# Reading the interface of a minibinder for ureidoglycolate hydrolase

The starting design is a helical, 69-residue minibinder that rests mainly through its third helix on ureidoglycolate hydrolase from Alphaproteobacteria. Every structure here, and every gain, loss or neutral effect, is computed rather than measured.

Target: MIKSISVPIEPVSEDNFRSFGHIIAAPKKDPQFVGPGYSTWRYPLVLGGTADLTMLRHPFGPVVCNRFEKHPTITELRVPLDPVVSVVFVASTPDIPRPQDMKGFLVDGETAMLIERNIWHSASFPLDPRGAHFILISDRETEGELEEAGIDGVPSVYTQMVDWTGQYELVPDYSGLGESYDRLA

Starting binder: MTLADIRALSAEEIRSLYRSTQKKYHRAKREHGGRWRGTRKPFVTMLVYQTVAREKFGREANLDFLPEA

Predicted complex (target, then binder):
Amino acid sequence: MIKSISVPIEPVSEDNFRSFGHIIAAPKKDPQFVGPGYSTWRYPLVLGGTADLTMLRHPFGPVVCNRFEKHPTITELRVPLDPVVSVVFVASTPDIPRPQDMKGFLVDGETAMLIERNIWHSASFPLDPRGAHFILISDRETEGELEEAGIDGVPSVYTQMVDWTGQYELVPDYSGLGESYDRLA
Amino acid sequence: MTLADIRALSAEEIRSLYRSTQKKYHRAKREHGGRWRGTRKPFVTMLVYQTVAREKFGREANLDFLPEA
Repeated sequence: MIKSISVPIEPVSEDNFRSFGHIIAAPKKDPQFVGPGYSTWRYPLVLGGTADLTMLRHPFGPVVCNRFEKHPTITELRVPLDPVVSVVFVASTPDIPRPQDMKGFLVDGETAMLIERNIWHSASFPLDPRGAHFILISDRETEGELEEAGIDGVPSVYTQMVDWTGQYELVPDYSGLGESYDRLA
Repeated sequence: MTLADIRALSAEEIRSLYRSTQKKYHRAKREHGGRWRGTRKPFVTMLVYQTVAREKFGREANLDFLPEA
């Protein structure tokens, strides 16, 4: 008997993602530095060791989420390579999350996510049959441990995991998105 | 149209609105090269209809309402 929990989905923004990390998109603030022919905006990327750069693919499928992980030593960066919108679930609780702790976001393909240390996070769930590809930045120790452990891995030094299989699953509730974009008249 | 208005619609009315919005979405994609700012309104509207259809009419309605690339 699996309990299906509807989670309200919000469009991701700097404000609503602040408790979980940073979003990186077309900036609305002045740059920290202006040079000849360019401008830069700085974001806090923290790694515990040697950077690990990979291309991550998430396949298309039902948006049904029952697995989360967090990492104490890295900020995790996902940079979209496709113009594909995804759903992501996160939680900031230091404890094992309850379904009511989870927040859901709609993340467009022009927005990178920088997920802070110790923030519970799901896979990205693409809303396009092609799936979605991301540049993933993590570090070698975290990714090496995950590769050794596999899907059924036990909580470890660089990753703590939650698996709700057989108990709970999160599904998206998009009904509130209209308020953000909609004057139908 | 408010969310309450959408929730009051029949299955056929929601399907009709979804199809109409899907056409708008595909047109917006062509005109804006898939850029989110130019396509987000019809895309999100389709997601709202999808949620309401699932709530009112179950899984069968959902399969026909999935967003397309």

The binder's Trp36, Phe43 and Leu47 cover a hydrophobic patch formed by the target's Val85, Leu106 and Leu127. Binder Arg40 and Val44 meet a target helix carrying Leu177 and Tyr181, while Leu3, Val48, Thr51 and Glu55 lie along target residues 173–175. Binder Arg35 forms a salt bridge with target Glu110.

Each candidate is compared with the parent sequence, the best design so far. Mutated positions always belong to the binder.

## Candidate 1

What does R40K/L47N/A69D do to the starting design?

Prediction: It comes out far behind, with no reliable placement on the target. Leu47 normally nestles against the target's Leu106, Leu127 and Tyr174, where polar asparagine is probably a poor fit. Arg40, beside target Tyr181, and the free terminal Ala69 also change, so the cause is not isolated.

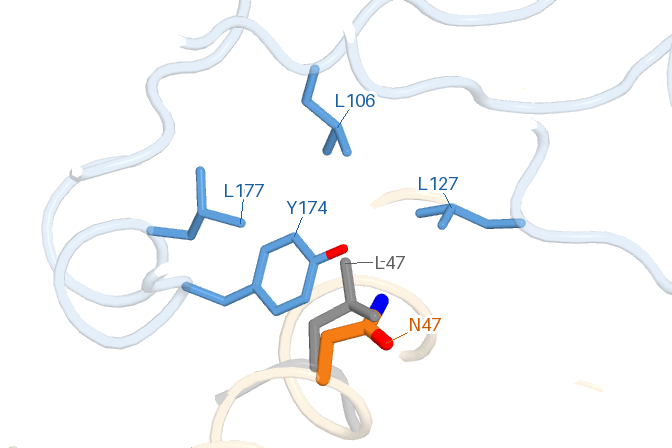
L47N overlaid on the parent's pose near target Leu106, Leu127 and Tyr174, with the old side chain gray, the new one orange and target residues blue. Here and below, any dashes link polar atoms that lie close in one sampled model; the text follows the consensus of the predictions, so the two can differ.

## Candidate 2

How does W36F/F43E fare in the third helix?

Prediction: It greatly weakens binding, leaving the pose uncertain. Both original rings touch target Val85. Phenylalanine offers less surface than tryptophan, and glutamate at 43 would likely be costly to bury beside target Leu127.

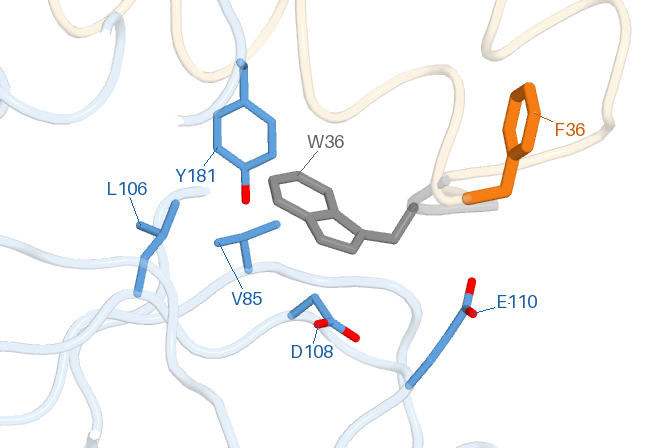
W36F overlaid on the parent's pose near target Val85, Leu106 and Asp108.

## Candidate 3

What follows from G34S/W36Y?

Prediction: The candidate binds worse, and its pose shifts. Tyrosine keeps none of Trp36's steady contacts with the target's Val85, Leu106, Asp108 and Glu110, suggesting that aromatic character alone is insufficient. Loop residue 34 still only grazes target Pro83, and binder Phe65 now meets target Pro62.

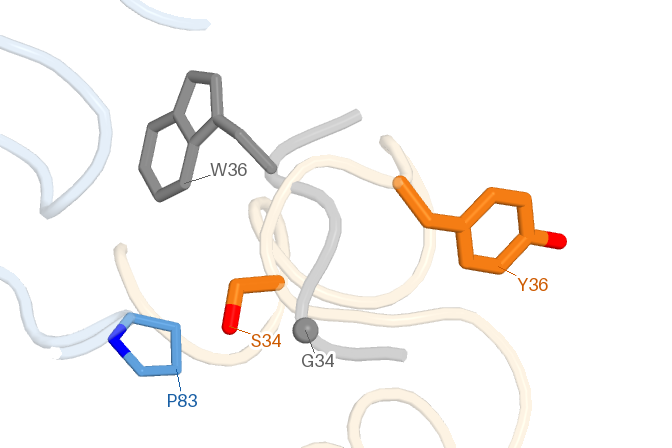
W36Y and G34S with target Pro83, the old binder overlaid on the new pose.

## Candidate 4

What is the effect of L3F/K41R/L47G?

Prediction: It is severely damaging, and no dependable complex emerges. Glycine removes Leu47's hydrophobic side chain and tends to destabilize helices, making it a plausible cause. The changes at Leu3, against target Ser175, and Lys41, near target Asp182, may contribute.

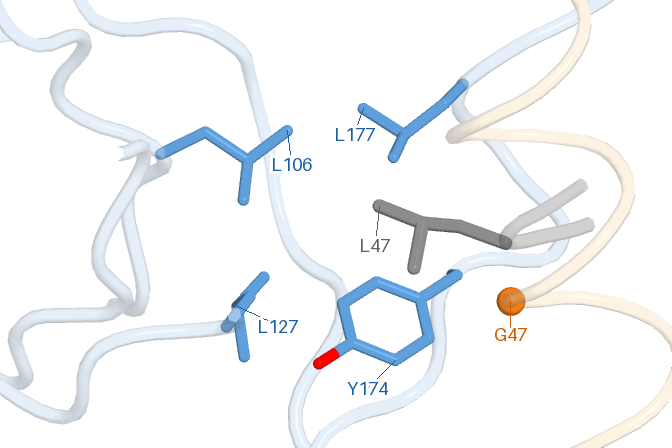
L47G beside target Leu106, Leu127, Tyr174 and Leu177.

## Candidate 5

How does R35K/W36F compare with the parent sequence?

Prediction: It comes out behind. Lysine keeps the charge but loses the salt bridge to target Glu110. Phe36 retains the target's Val85 and Asp108 and reaches Tyr181, but gives up Leu106 and the backbone hydrogen bond with Glu110. A new salt bridge from binder Lys29 to target Asp128 apparently cannot compensate.

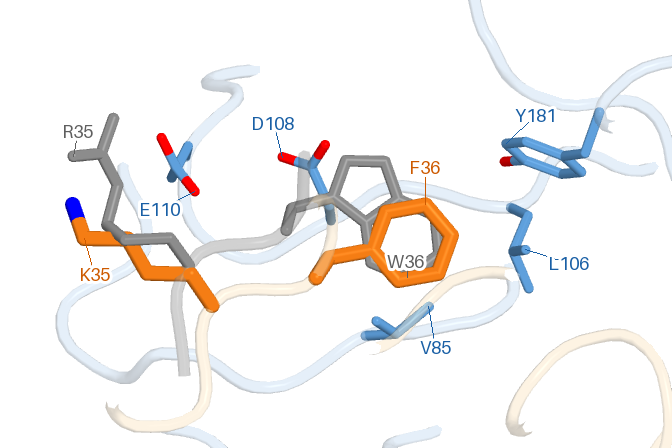
W36F and R35K near target Val85, Leu106, Asp108, Glu110 and Tyr181.

## Candidate 6

What happens with W36E/R40L/V48T?

Prediction: Binding is much weaker, with no settled pose. Glutamate would replace a large ring with a negative charge near the target's acidic Asp108 and Glu110, a likely mismatch. The residues facing target Tyr181 and Ser175 change too.

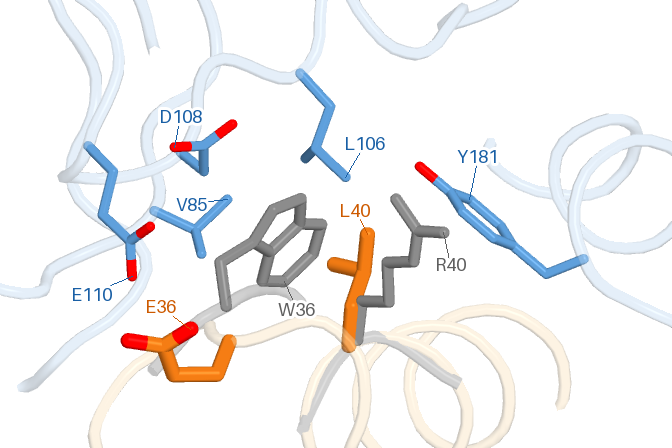
W36E and R40L overlaid on the parent's pose near target Asp108, Glu110 and Tyr181.

## Candidate 7

What does L3R/G34S do from outside the third helix?

Prediction: It binds far worse and cannot be placed reliably. Leu3, in the first helix, touches target Ser175, while Gly34 may permit a loop shape that serine disfavors. Their modest contacts do not explain so large a loss.

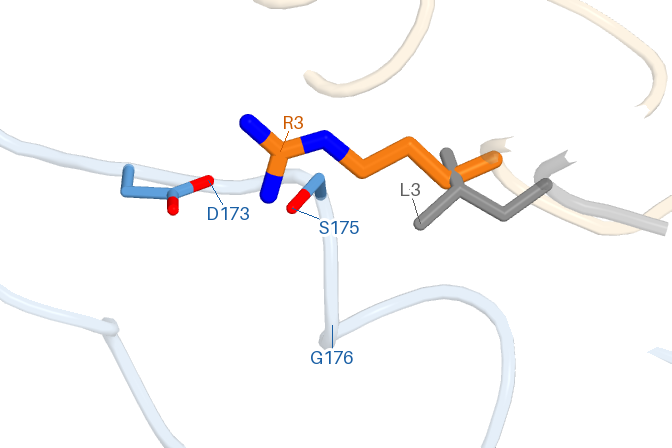
L3R overlaid on the parent's pose near target Asp173, Ser175 and Gly176.

## Candidate 8

How does N62E/P67V fare near the binder's C-terminus?

Prediction: It is advantageous and becomes the parent sequence. Neither new residue holds a steady target contact, and Pro67 only brushed target Pro129. Binder Arg59 gains a salt bridge with target Glu169, so the benefit may be indirect, perhaps through repositioning of the fourth helix.

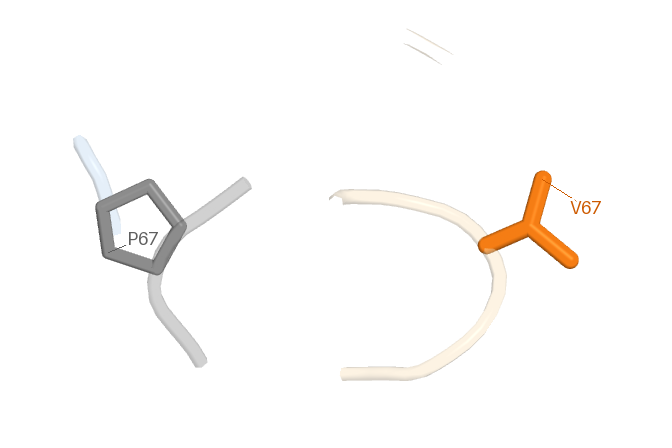
P67V, with the old binder overlaid on the new pose and no target residue close enough to draw.

## Candidate 9

What comes of R35I/R40L/R59V?

Prediction: The candidate falls far behind, without a trustworthy pose. Hydrophobic side chains cannot reproduce the salt bridges from Arg35 to target Glu110 or Arg59 to target Glu169. Losing positive charge against an acidic surface may matter, as may altering the contact with target Tyr181.

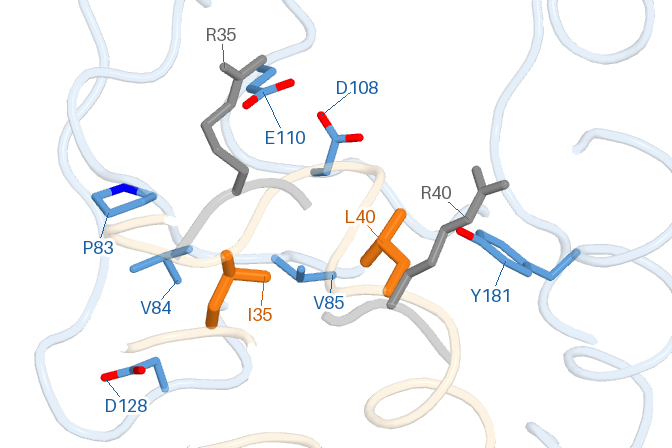
R40L and R35I near target Val85, Asp108, Glu110 and Tyr181.

## Candidate 10

How does the all-aromatic set R35F/F43W/R59Y perform?

Prediction: It is strongly damaging, leaving the binding mode unresolved. The same salt-bridging arginines disappear, and tryptophan may be too bulky for Phe43's place against the target's Val85 and Leu127.

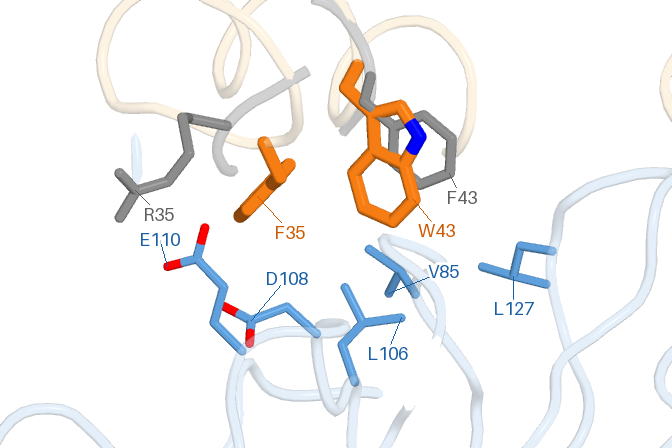
F43W and R35F near target Val85, Glu110 and Leu127.

## Candidate 11

What does R7K/R40W/L47F change?

Prediction: It weakens binding sharply, and no convincing pose remains. Phenylalanine keeps position 47 hydrophobic, but its shape may not suit leucine's niche. Tryptophan could also crowd target Tyr181, while Arg7 had only a glancing contact with target Ser175.

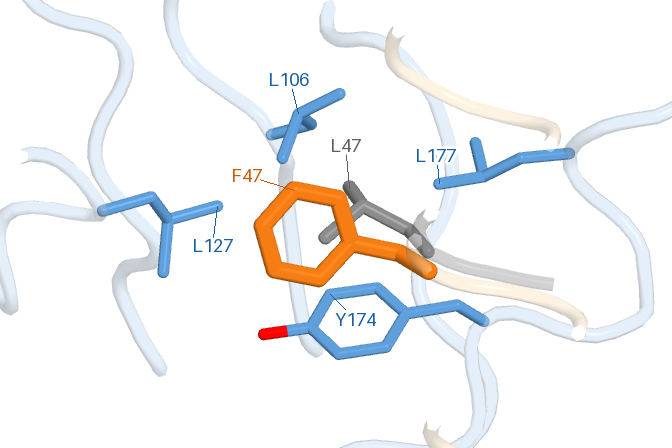
L47F beside target Leu106, Leu127, Tyr174 and Leu177.

## Candidate 12

Where does R35Y/R40M/V48F stand?

Prediction: It stands far behind, with its placement in doubt. Tyrosine cannot supply the charge that pairs with target Glu110, and methionine removes the positive group beside target Tyr181. A ring at 48 may also overfill the space against target Ser175.

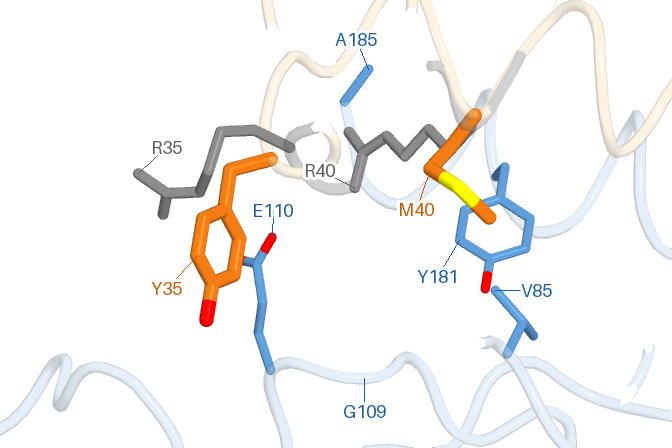
R35Y and R40M overlaid on the parent's pose near target Glu110 and Tyr181.

## Candidate 13

What is the result of V48D/Q50H?

Prediction: The candidate binds much worse. Asp48 loses valine's contact with target Ser175 and only skims Tyr174, while His50 makes no lasting contact. Binder Leu47 lets go of target Leu127, and binder Thr51 loses both target Asp173 and its hydrogen bond to the Tyr174 backbone. Aspartate's charge and low helix propensity may unsettle this whole stretch.

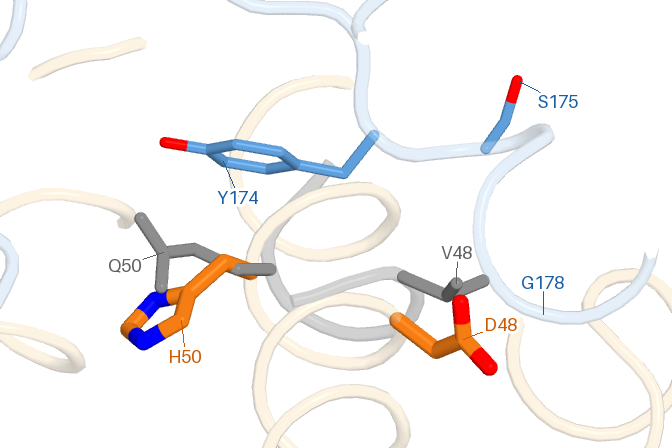
V48D and Q50H near target Tyr174, Ser175 and Gly178.

## Candidate 14

How does L3M/R40E affect the design?

Prediction: It weakens binding. Met3 and Glu40 still touch the target's Ser175 and Tyr181, respectively, but binder Trp36 loses target Leu106 and its backbone hydrogen bond with Glu110, and binder Arg35 no longer lies against Glu110. The charge reversal may disturb this region, despite new contacts from binder Arg37 to target Asp108 and Glu110 and from binder Leu66 to target Phe60.

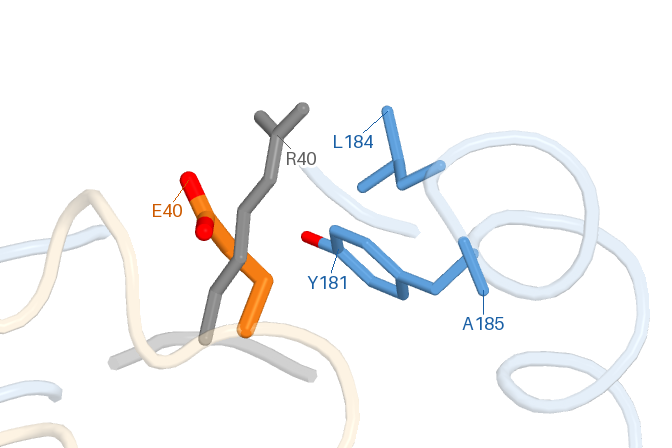
R40E beside target Tyr181, Leu184 and Ala185.

## Candidate 15

What about Q50M/R54K/R59N?

Prediction: It comes out behind. Met50 sits more fully against target Tyr174 than glutamine did. However, Lys54 drops arginine's hydrogen bond to the backbone of target Pro172, and Asn59 loses the salt bridge to target Glu169. These polar losses seem to outweigh the added packing.

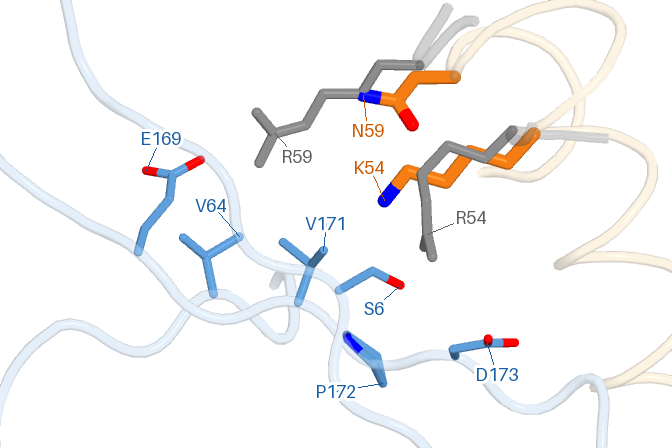
R54K and R59N near target Glu169, Val171, Pro172 and Asp173.

## Candidate 16

What does V44L/L47S/T51Y do along the third helix?

Prediction: It is heavily damaging, with no credible pose. Serine leaves little to fill Leu47's site, and tyrosine probably cannot mimic Thr51's short hydrogen bond to the backbone of target Tyr174. Leu44 also adds bulk facing the target's Leu177 and Tyr181.

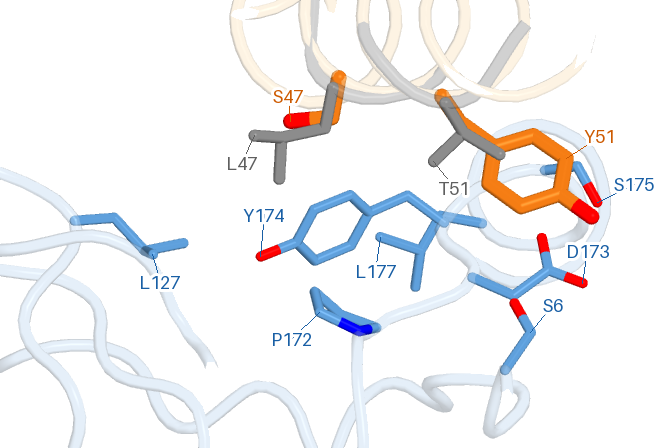
T51Y and L47S overlaid on the parent's pose near target Leu127, Asp173 and Tyr174.

## Candidate 17

How does T51S/E55Q/L66F fare?

Prediction: It strengthens binding and becomes the parent sequence. Gln55 replaces a like-charge encounter with target Asp173 with a hydrogen bond. Ser51 keeps the bond to the target's Tyr174 backbone and trades contact with Asp173 for Ser175. In the fourth helix, Phe66 reaches target Phe60, which leucine did not steadily touch.

Binder Arg7 also gains a hydrogen bond to target Ser175 and binder Leu47 reaches target Leu177, while binder Arg54 releases target Pro172. No single mutation can be given the credit.

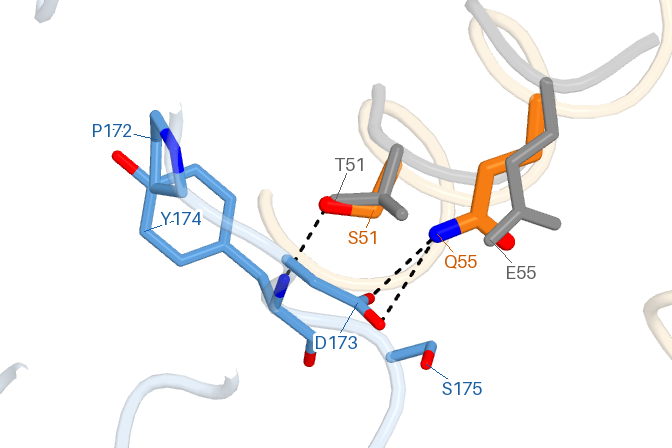
T51S and E55Q beside target Asp173, Tyr174 and Ser175.

## Candidate 18

What follows from R27K/F43L/R59E?

Prediction: The candidate binds worse. Leu43 keeps target Val85 but no longer reaches Leu127, and binder Arg35 loses its salt bridge to target Glu110. Positions 27 and 59 have no steady target contact before or after, so the smaller side chain at 43 is a plausible cause. New links from binder Lys29 to target Asp128 and binder Arg54 to target Ser4 do not appear to offset it.

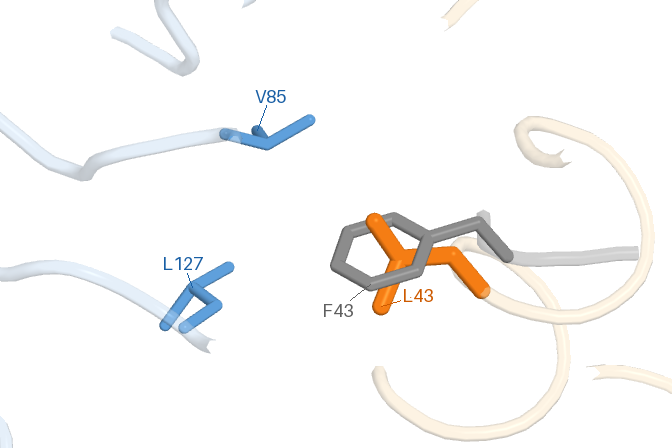
F43L beside target Val85 and Leu127.

## What the target asks of a binder

The best design is candidate 17, which carries T51S/E55Q/N62E/L66F/P67V. It is predicted to bind better than the start, with a confidently modelled interface.

Final binder: MTLADIRALSAEEIRSLYRSTQKKYHRAKREHGGRWRGTRKPFVTMLVYQSVARQKFGREAELDFFVEA

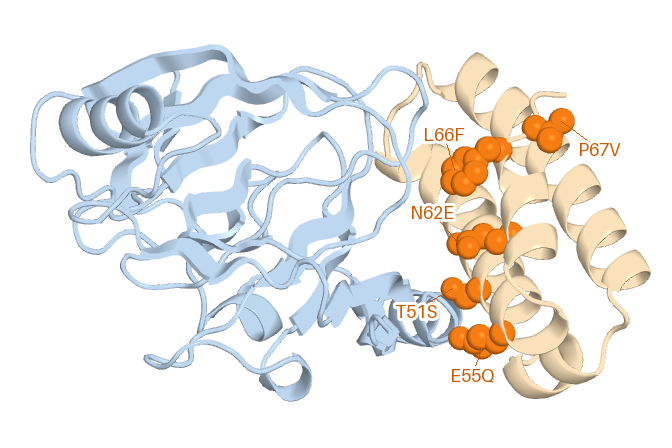
The final complex, with the target pale blue, the binder pale orange and side chains that differ from the start as orange spheres.

The predictions favor binder Trp36, Phe43 and Leu47 over the target's Val85, Leu106 and Leu127, with compact valines at 44 and 48. They also favor binder Arg35 by target Glu110, Arg40 by target Tyr181 and Leu3 by target Ser175. Along target residues 173–175, they lean toward a small hydroxyl side chain at binder position 51 and a neutral hydrogen-bonding one at 55, with an aromatic ring at 66 to meet target Phe60.

Because mutations come in groups, these preferences are inferences. The predictions argue against putting charged or polar groups into the hydrophobic patch, resizing the residues that cover it, and removing positive charge near the target's Asp108 and Glu110.